The surface this nanobody covered, on a gammaproteobacterial protein annotated as "transposase and inactivated derivative", combined a greasy patch of aromatic and leucine side chains, a polar stretch bearing arginines, and a loop near the N-terminus.

Target sequence: MDNFKNTDFNALARSQTSIQMKMRLLALAHFQDGKSRTQISQFLKVSRTSVNKWVHVYLTEGLAGLQEKPRTGSTHIY

Starting nanobody: QVQLAETGGGLVQPGGARTLSCAASESTVSKYTMGWYRQAPGKPRELVAEIYRSGSIDYGDSLKGRFTISRDNAANTVNLQMNNLAPEDTALYYCNAIALRPNYLEPYWGQGTQVTVSS

Predicted complex (target, then binder):
């Protein structure tokens, strides 16, 4: 599946029950509208580091990468 | 469709300067959010600089004002001026173009150009 095509981040955010997932999707909705990472940080009251992480993960892994999960170490035991 | 080619990498002495250039296919530079990322061995790829269609610019947090991104729409290039280079700047530098429109977000990446700062 094409992770980068036809993505309505606002609709996805509205359907989420996780506040953390809603925030990540809202950040991407703003990014898709052309807002800078600094503007998104200000709009959502989140750190620029978090916005950078969410945008980076989306650009490399698509929606699958945005899933909230605690991660430790360089190799995950999958 | 979008093709990006980075040039300007190489070996540089600490304290030195270097300009990277990204040539894009077609008239991509004026239509896309353009940026530079880098990846050092064993580290995740990180934002260096990003210039939006609006002209707004974001820089990576660790660069301390040493890097400047610029866009040349006539040449269809995006350039990264790097000053006061240090060994920690050693990395593969990627050009990036992001197509943004309603319900659409698609990244394109170049092959990367290596910058090596050795003492």
């Amino acid at each position: 599946m094409d992770n980068f095509k036809n993505t309505d981040f606002n609709a996805l955010a509205r359907s989420q029950t996780s506040i953390q997932m809603k925030m990540r999707l809202l950040a991407l909705a703003h990014f898709q509208d052309g807002k800078s990472r600094t503007q998104i940080s200000q709009f959502l009251k989140v750190s620029r580091t978090s916005v950078n992480k969410w945008v980076h993960v989306y650009l490399t892994e698509g929606l699958a990468g945005l899933q909230e999960k605690p991660r430790t170490g360089s190799t995950h035991i999958y | 469709q979008v093709q990006l080619a980075e040039t300007g990498g190489g070996l540089v002495q600490p304290g030195g300067a270097r300009t990277l250039s990204c040539a894009a296919s077609e008239s991509t530079v004026s239509k896309y959010t353009m940026g530079w990322y880098r990846q050092a061995p064993g580290k995740p790829r990180e934002l260096v600089a990003e210039i939006y269609r609006s002209g707004s610019i974001d820089y990576g947090d660790s660069l301390k004002g040493r890097f400047t991104i610029s866009r040349d729409n006539a040449a269809n290039t995006v350039n990264l001026q790097m000053n006061n280079l240090a060994p920690e700047d050693t990395a593969l530098y990627y050009c990036n173009a992001i197509a943004l429109r309603p319900n659409y977000l698609e990244p394109y990446w170049g092959q990367g150009t290596q910058v090596t700062v050795s003492s």

Every structure and binding effect here came from computed models of the complex, not from measurements.

At the outset, the binder's CDR3 loop lay across the target's N-terminal loop and the greasy patch around Phe31. CDR2 and nearby framework residues met the polar stretch, offering acidic side chains to target Arg37 and Arg48. Each mutant was built on the current lead, the best design up to that point.

For the L100I/Y104F mutant, predicted binding was about unchanged, and the starting design stayed. Binder Ile100 rested on target Gln32 as leucine had. Binder Phe104 still touched target Lys5 but lacked the earlier backbone hydrogen bond to Gln32, while binder Asn103 gained contact with target Asn6 and Thr7.

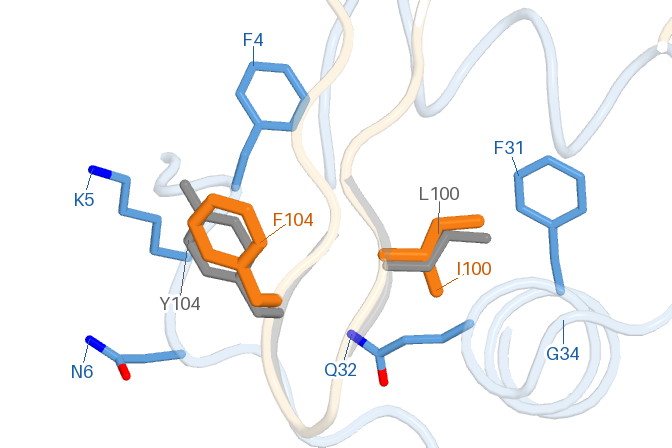
L100I/Y104F, with old side chains in gray, new ones in orange, and target residues including Lys5 and Gln32 in blue. Only one of the repeated predictions is pictured each time, with dashes for its possible hydrogen bonds; the description keeps to bonds found in a majority of the models.

Our model estimated that D58L/Y104T sharply diminished binding, and it found no reliable pose. Binder Asp58 had formed a salt bridge with target Arg48 and hydrogen bonds to Thr38 and the Arg37 backbone. Leucine's side chain can do neither, a plausible cause, though that swap was not tested alone.

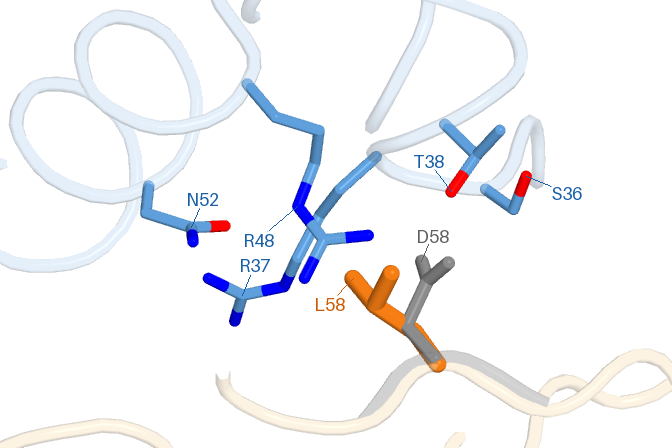
D58L laid onto the earlier pose, near target Arg37, Thr38 and Arg48.

Next came N103K; modelled binding improved, making it the current lead. Binder Lys103 kept the backbone pairing with target Asn6 and Thr7 and the contact with Asp8, and now also pressed against Asn6 and Thr7. Its longer chain may have covered this loop better, with its charge suiting the nearby aspartate.

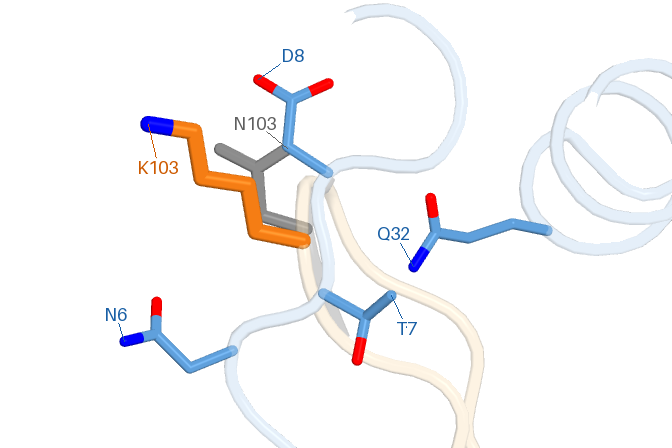
N103K beside target Asn6, Thr7 and Asp8.

Against the target, the K103I form was predicted to perform worse than the current lead. It could not be placed with confidence, so the fate of lysine's contacts was unclear. Isoleucine branches close to the backbone and perhaps crowded the pairing with the target loop.

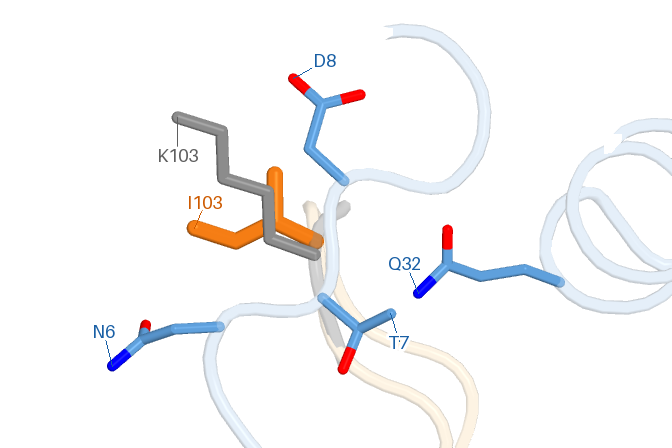
K103I with target Asn6, Thr7 and Asp8.

It seemed that K103Q/P107N was highly unfavorable to computed binding, and no dependable pose emerged. Binder Pro107 had nestled against target Phe4 and Leu59, where polar asparagine would probably fit poorly. Losing the binder's lysine may also have contributed.

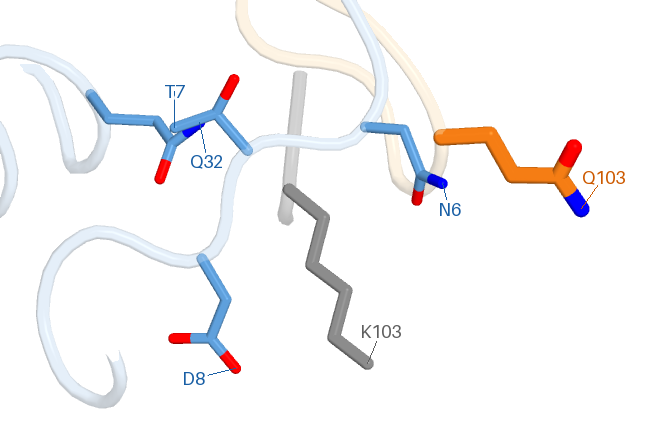
K103Q superimposed on the earlier pose, near target Asn6, Thr7 and Asp8.

With Y59W/Y104D, affinity was expected to fall steeply. Binder Tyr59 and Tyr104 had hydrogen-bonded through their backbones to target Arg48 and Gln32, respectively, and the latter tyrosine had also leaned on target Lys5. Without a trustworthy pose, neither swap could be singled out.

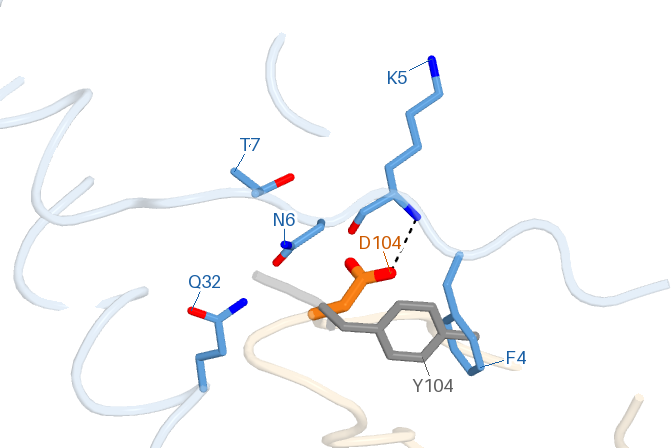
Y104D near target Lys5, Asn6 and Gln32.

For K103Y/E106R, predicted binding improved, and both swaps were kept. Binder Tyr103 held on to target Thr7 and Asp8 but let go of Asn6, while binder Arg106 lay against target Phe4 as glutamate had. Some contacts elsewhere disappeared, so the contacts did not readily explain the gain.

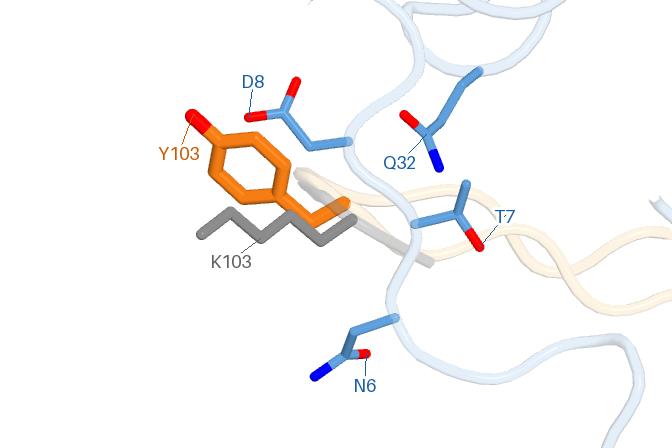
K103Y alongside target Asn6, Thr7 and Asp8.

The model estimated that P102R boosted binding, and it joined the current lead. Neither proline nor arginine at this CDR3 position touched the target consistently. Removing proline's backbone constraint might have let the loop settle better, but no contact showed this.

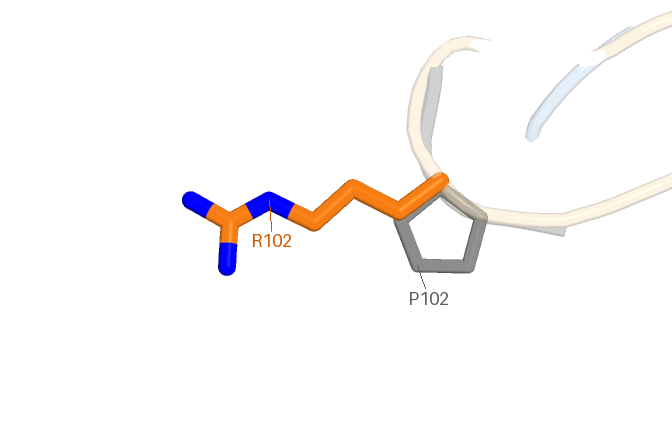
P102R, with no target residue close enough to draw.

Then came L105I; relative to the current lead, computed binding deteriorated. Binder Leu105 had sat against target Phe31, Gln32 and Tyr58, and isoleucine kept those partners while adding Phe9. The difference presumably lay in shape, since touching more residues need not mean fitting them better.

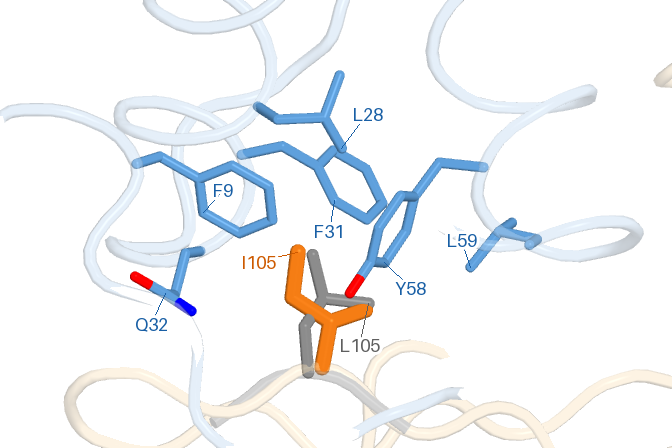
L105I among target Phe9, Phe31, Gln32 and Tyr58.

The S56D/Y104T form performed better in the predictions and became the current lead. Binder Asp56 only grazed target Ser36, as serine had, along with Gln39. Binder Thr104 retained the backbone bond to target Gln32 and added a hydrogen bond to Asn6. Its neighbors gained contacts too, including a bond from binder Arg106 to the backbone of target Phe4. Threonine's acceptability here suggested that D58L had been the trouble earlier, although the surrounding sequence had changed.

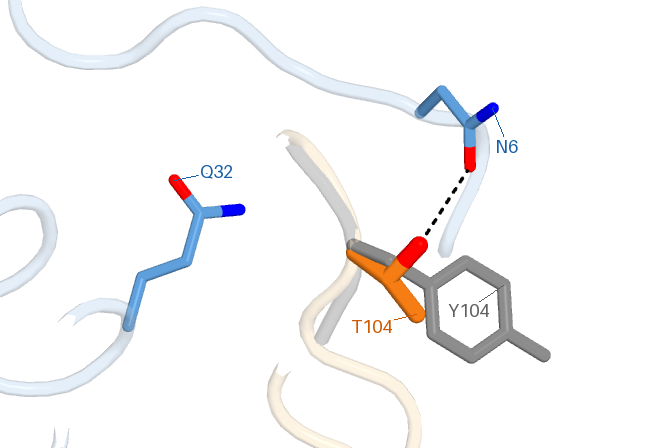
Y104T with target Asn6 and Gln32.

L100V/T104I appeared favorable to modelled binding, and the pair was carried forward. The smaller binder Val100 stayed on target Gln32 but no longer reached Phe31. Binder Ile104 gave up the bond to target Asn6 while preserving the backbone bond to Gln32. These losses left the improvement unexplained, but implied that the Asn6 bond was dispensable.

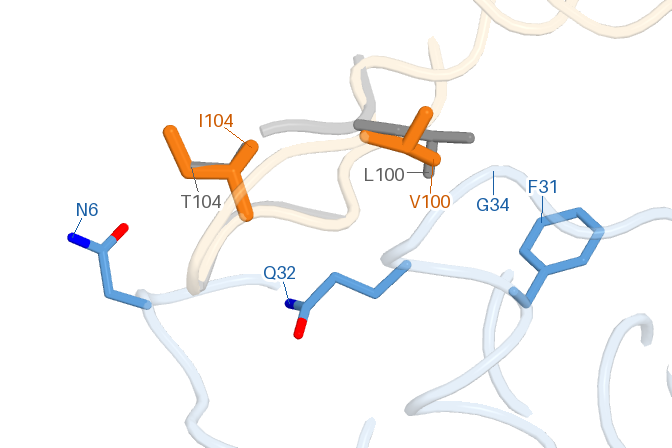
L100V/T104I near target Asn6, Phe31 and Gln32.

With R101K/I104L, affinity was expected to decrease. Binder Lys101 brushed target Gln32 just as arginine had, and binder Leu104 maintained the backbone bond to that same residue. Nothing in these contacts accounted for the decline.

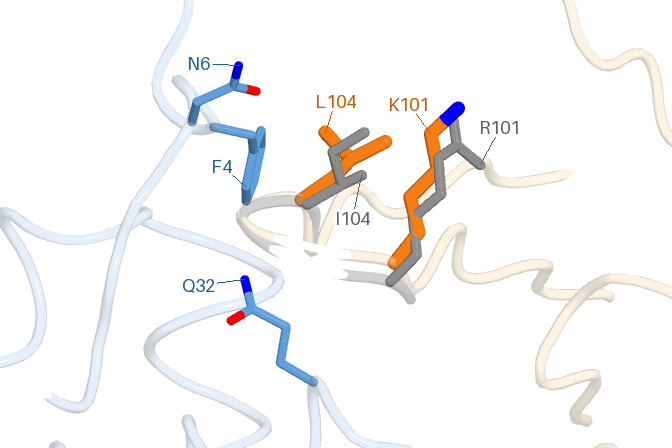
R101K/I104L with target Phe4, Asn6 and Gln32.

For R106M/P107L, predicted binding deteriorated badly, and the pose was uncertain. In the current lead, binder Arg106 formed a salt bridge with target Asp2, besides lying against Phe4 and bonding to its backbone. Methionine could not supply that charge, and leucine lacked the rigid ring that binder Pro107 set against target Phe4 and Leu59. Either loss could have mattered.

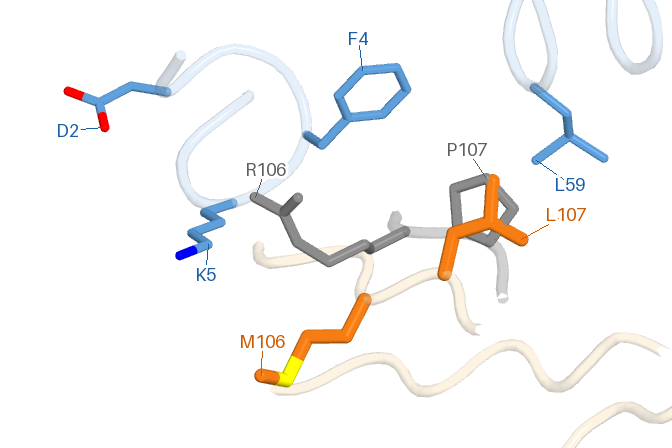
R106M/P107L beside target Asp2, Phe4 and Leu59.

Our model estimated that L105S greatly weakened binding. Binder Leu105 by now filled a pocket lined by target Phe9, Leu28, Phe31, Gln32 and Tyr58. Serine traded that packing for hydrogen bonds to Gln32, and binder Tyr103 lost its backbone pairing with target Thr7. New polar bonds were apparently poor compensation for vacating a hydrophobic pocket.

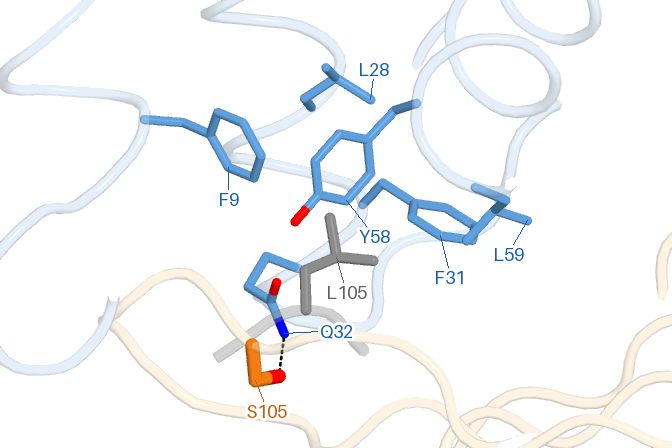
L105S amid target Phe9, Leu28, Phe31 and Tyr58.

Y52W followed; computed binding dropped far below that of the current lead. Binder Tyr52 had lain along target Phe31, Lys35 and Ser36 while hydrogen-bonding to the Arg37 backbone. Tryptophan kept the packing and reached Gly34 but lost the bond, and binder Asp58 shed some contact with target Thr38 and Arg48. The missing hydroxyl and bulkier ring probably unsettled this polar network.

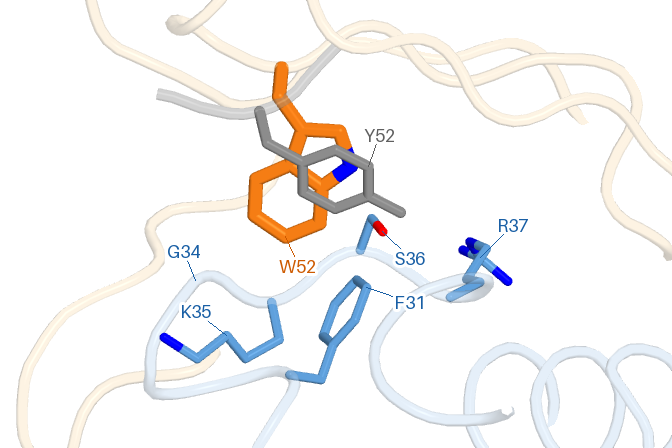
Y52W against target Phe31, Lys35, Ser36 and Arg37.

The E50D/P107E form was predicted to perform far worse than the current lead, with no convincing pose. Binder Glu50 had touched target Phe31 and formed a salt bridge with Arg37, which the shorter aspartate might struggle to reach. The other swap put a charge where proline had met the target's oily Phe4 and Leu59. Their effects could not be separated.

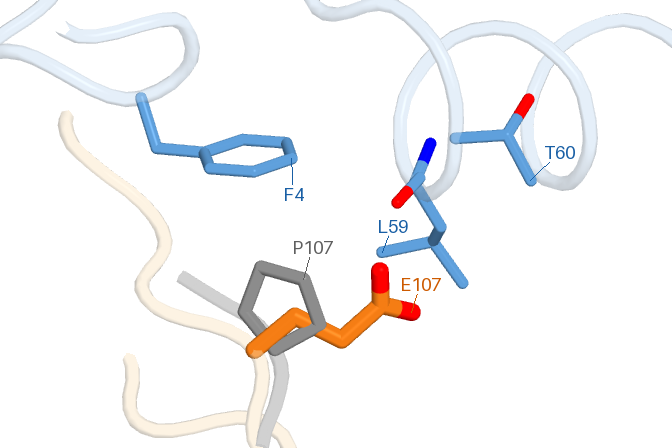
P107E overlaid on the earlier pose, near target Phe4 and Leu59.

It seemed that D56P/R106F was strongly unfavorable to predicted binding. Binder Phe106 still met target Phe4, but without arginine's bond to that backbone or its salt bridge to Asp2. Binder Pro56 lost aspartate's faint contacts, and nearby Asp58 loosened its hold on target Thr38 and Arg48, so both swaps may have hurt.

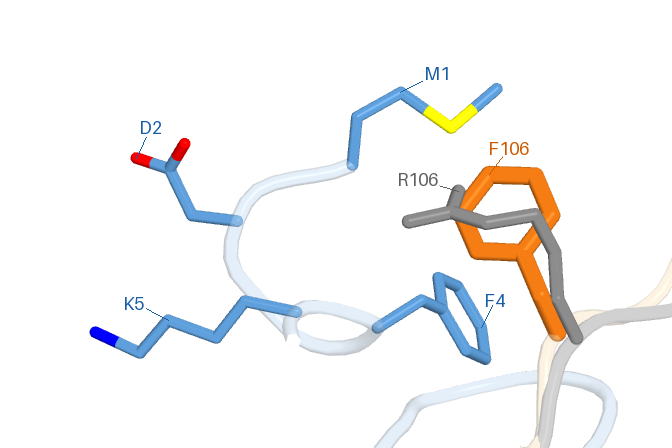
R106F near target Asp2 and Phe4.

The best design overall carried S56D/L100V/P102R/N103Y/Y104I/E106R. It had a confidently modelled interface and was predicted to bind far better than the starting nanobody.

Final sequence: QVQLAETGGGLVQPGGARTLSCAASESTVSKYTMGWYRQAPGKPRELVAEIYRSGDIDYGDSLKGRFTISRDNAANTVNLQMNNLAPEDTALYYCNAIAVRRYILRPYWGQGTQVTVSS

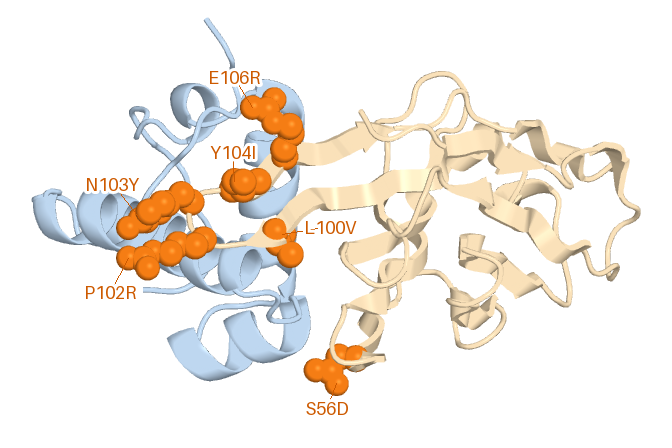
The final complex, with the target in pale blue, the binder in pale orange, and side chains changed from the start as orange spheres.

For this target, the predictions favored a hydrophobic CDR3 core beside a polar CDR2 network. On the greasy patch, that meant leucine at binder position 105, flanked by Ile98 and Pro107. On the polar stretch, it meant acidic binder Glu50 and Asp58 facing target Arg37 and Arg48, with binder Tyr52 bonding to the target backbone. Along the target's N-terminal loop, the favored designs paired backbones through binder position 103, with lysine or tyrosine there, and the best offered Arg106 to target Asp2. Binder Arg102 helped without steady contact, while Asp56, Val100, Tyr103, Ile104 and Arg106 were each adopted only as half of a pair.

The predictions argued most directly against serine or isoleucine at binder position 105, isoleucine at 103 and tryptophan at 52. Replacing binder Glu50, Asp58, Arg106 or Pro107 also looked risky, though that evidence came entirely from double swaps.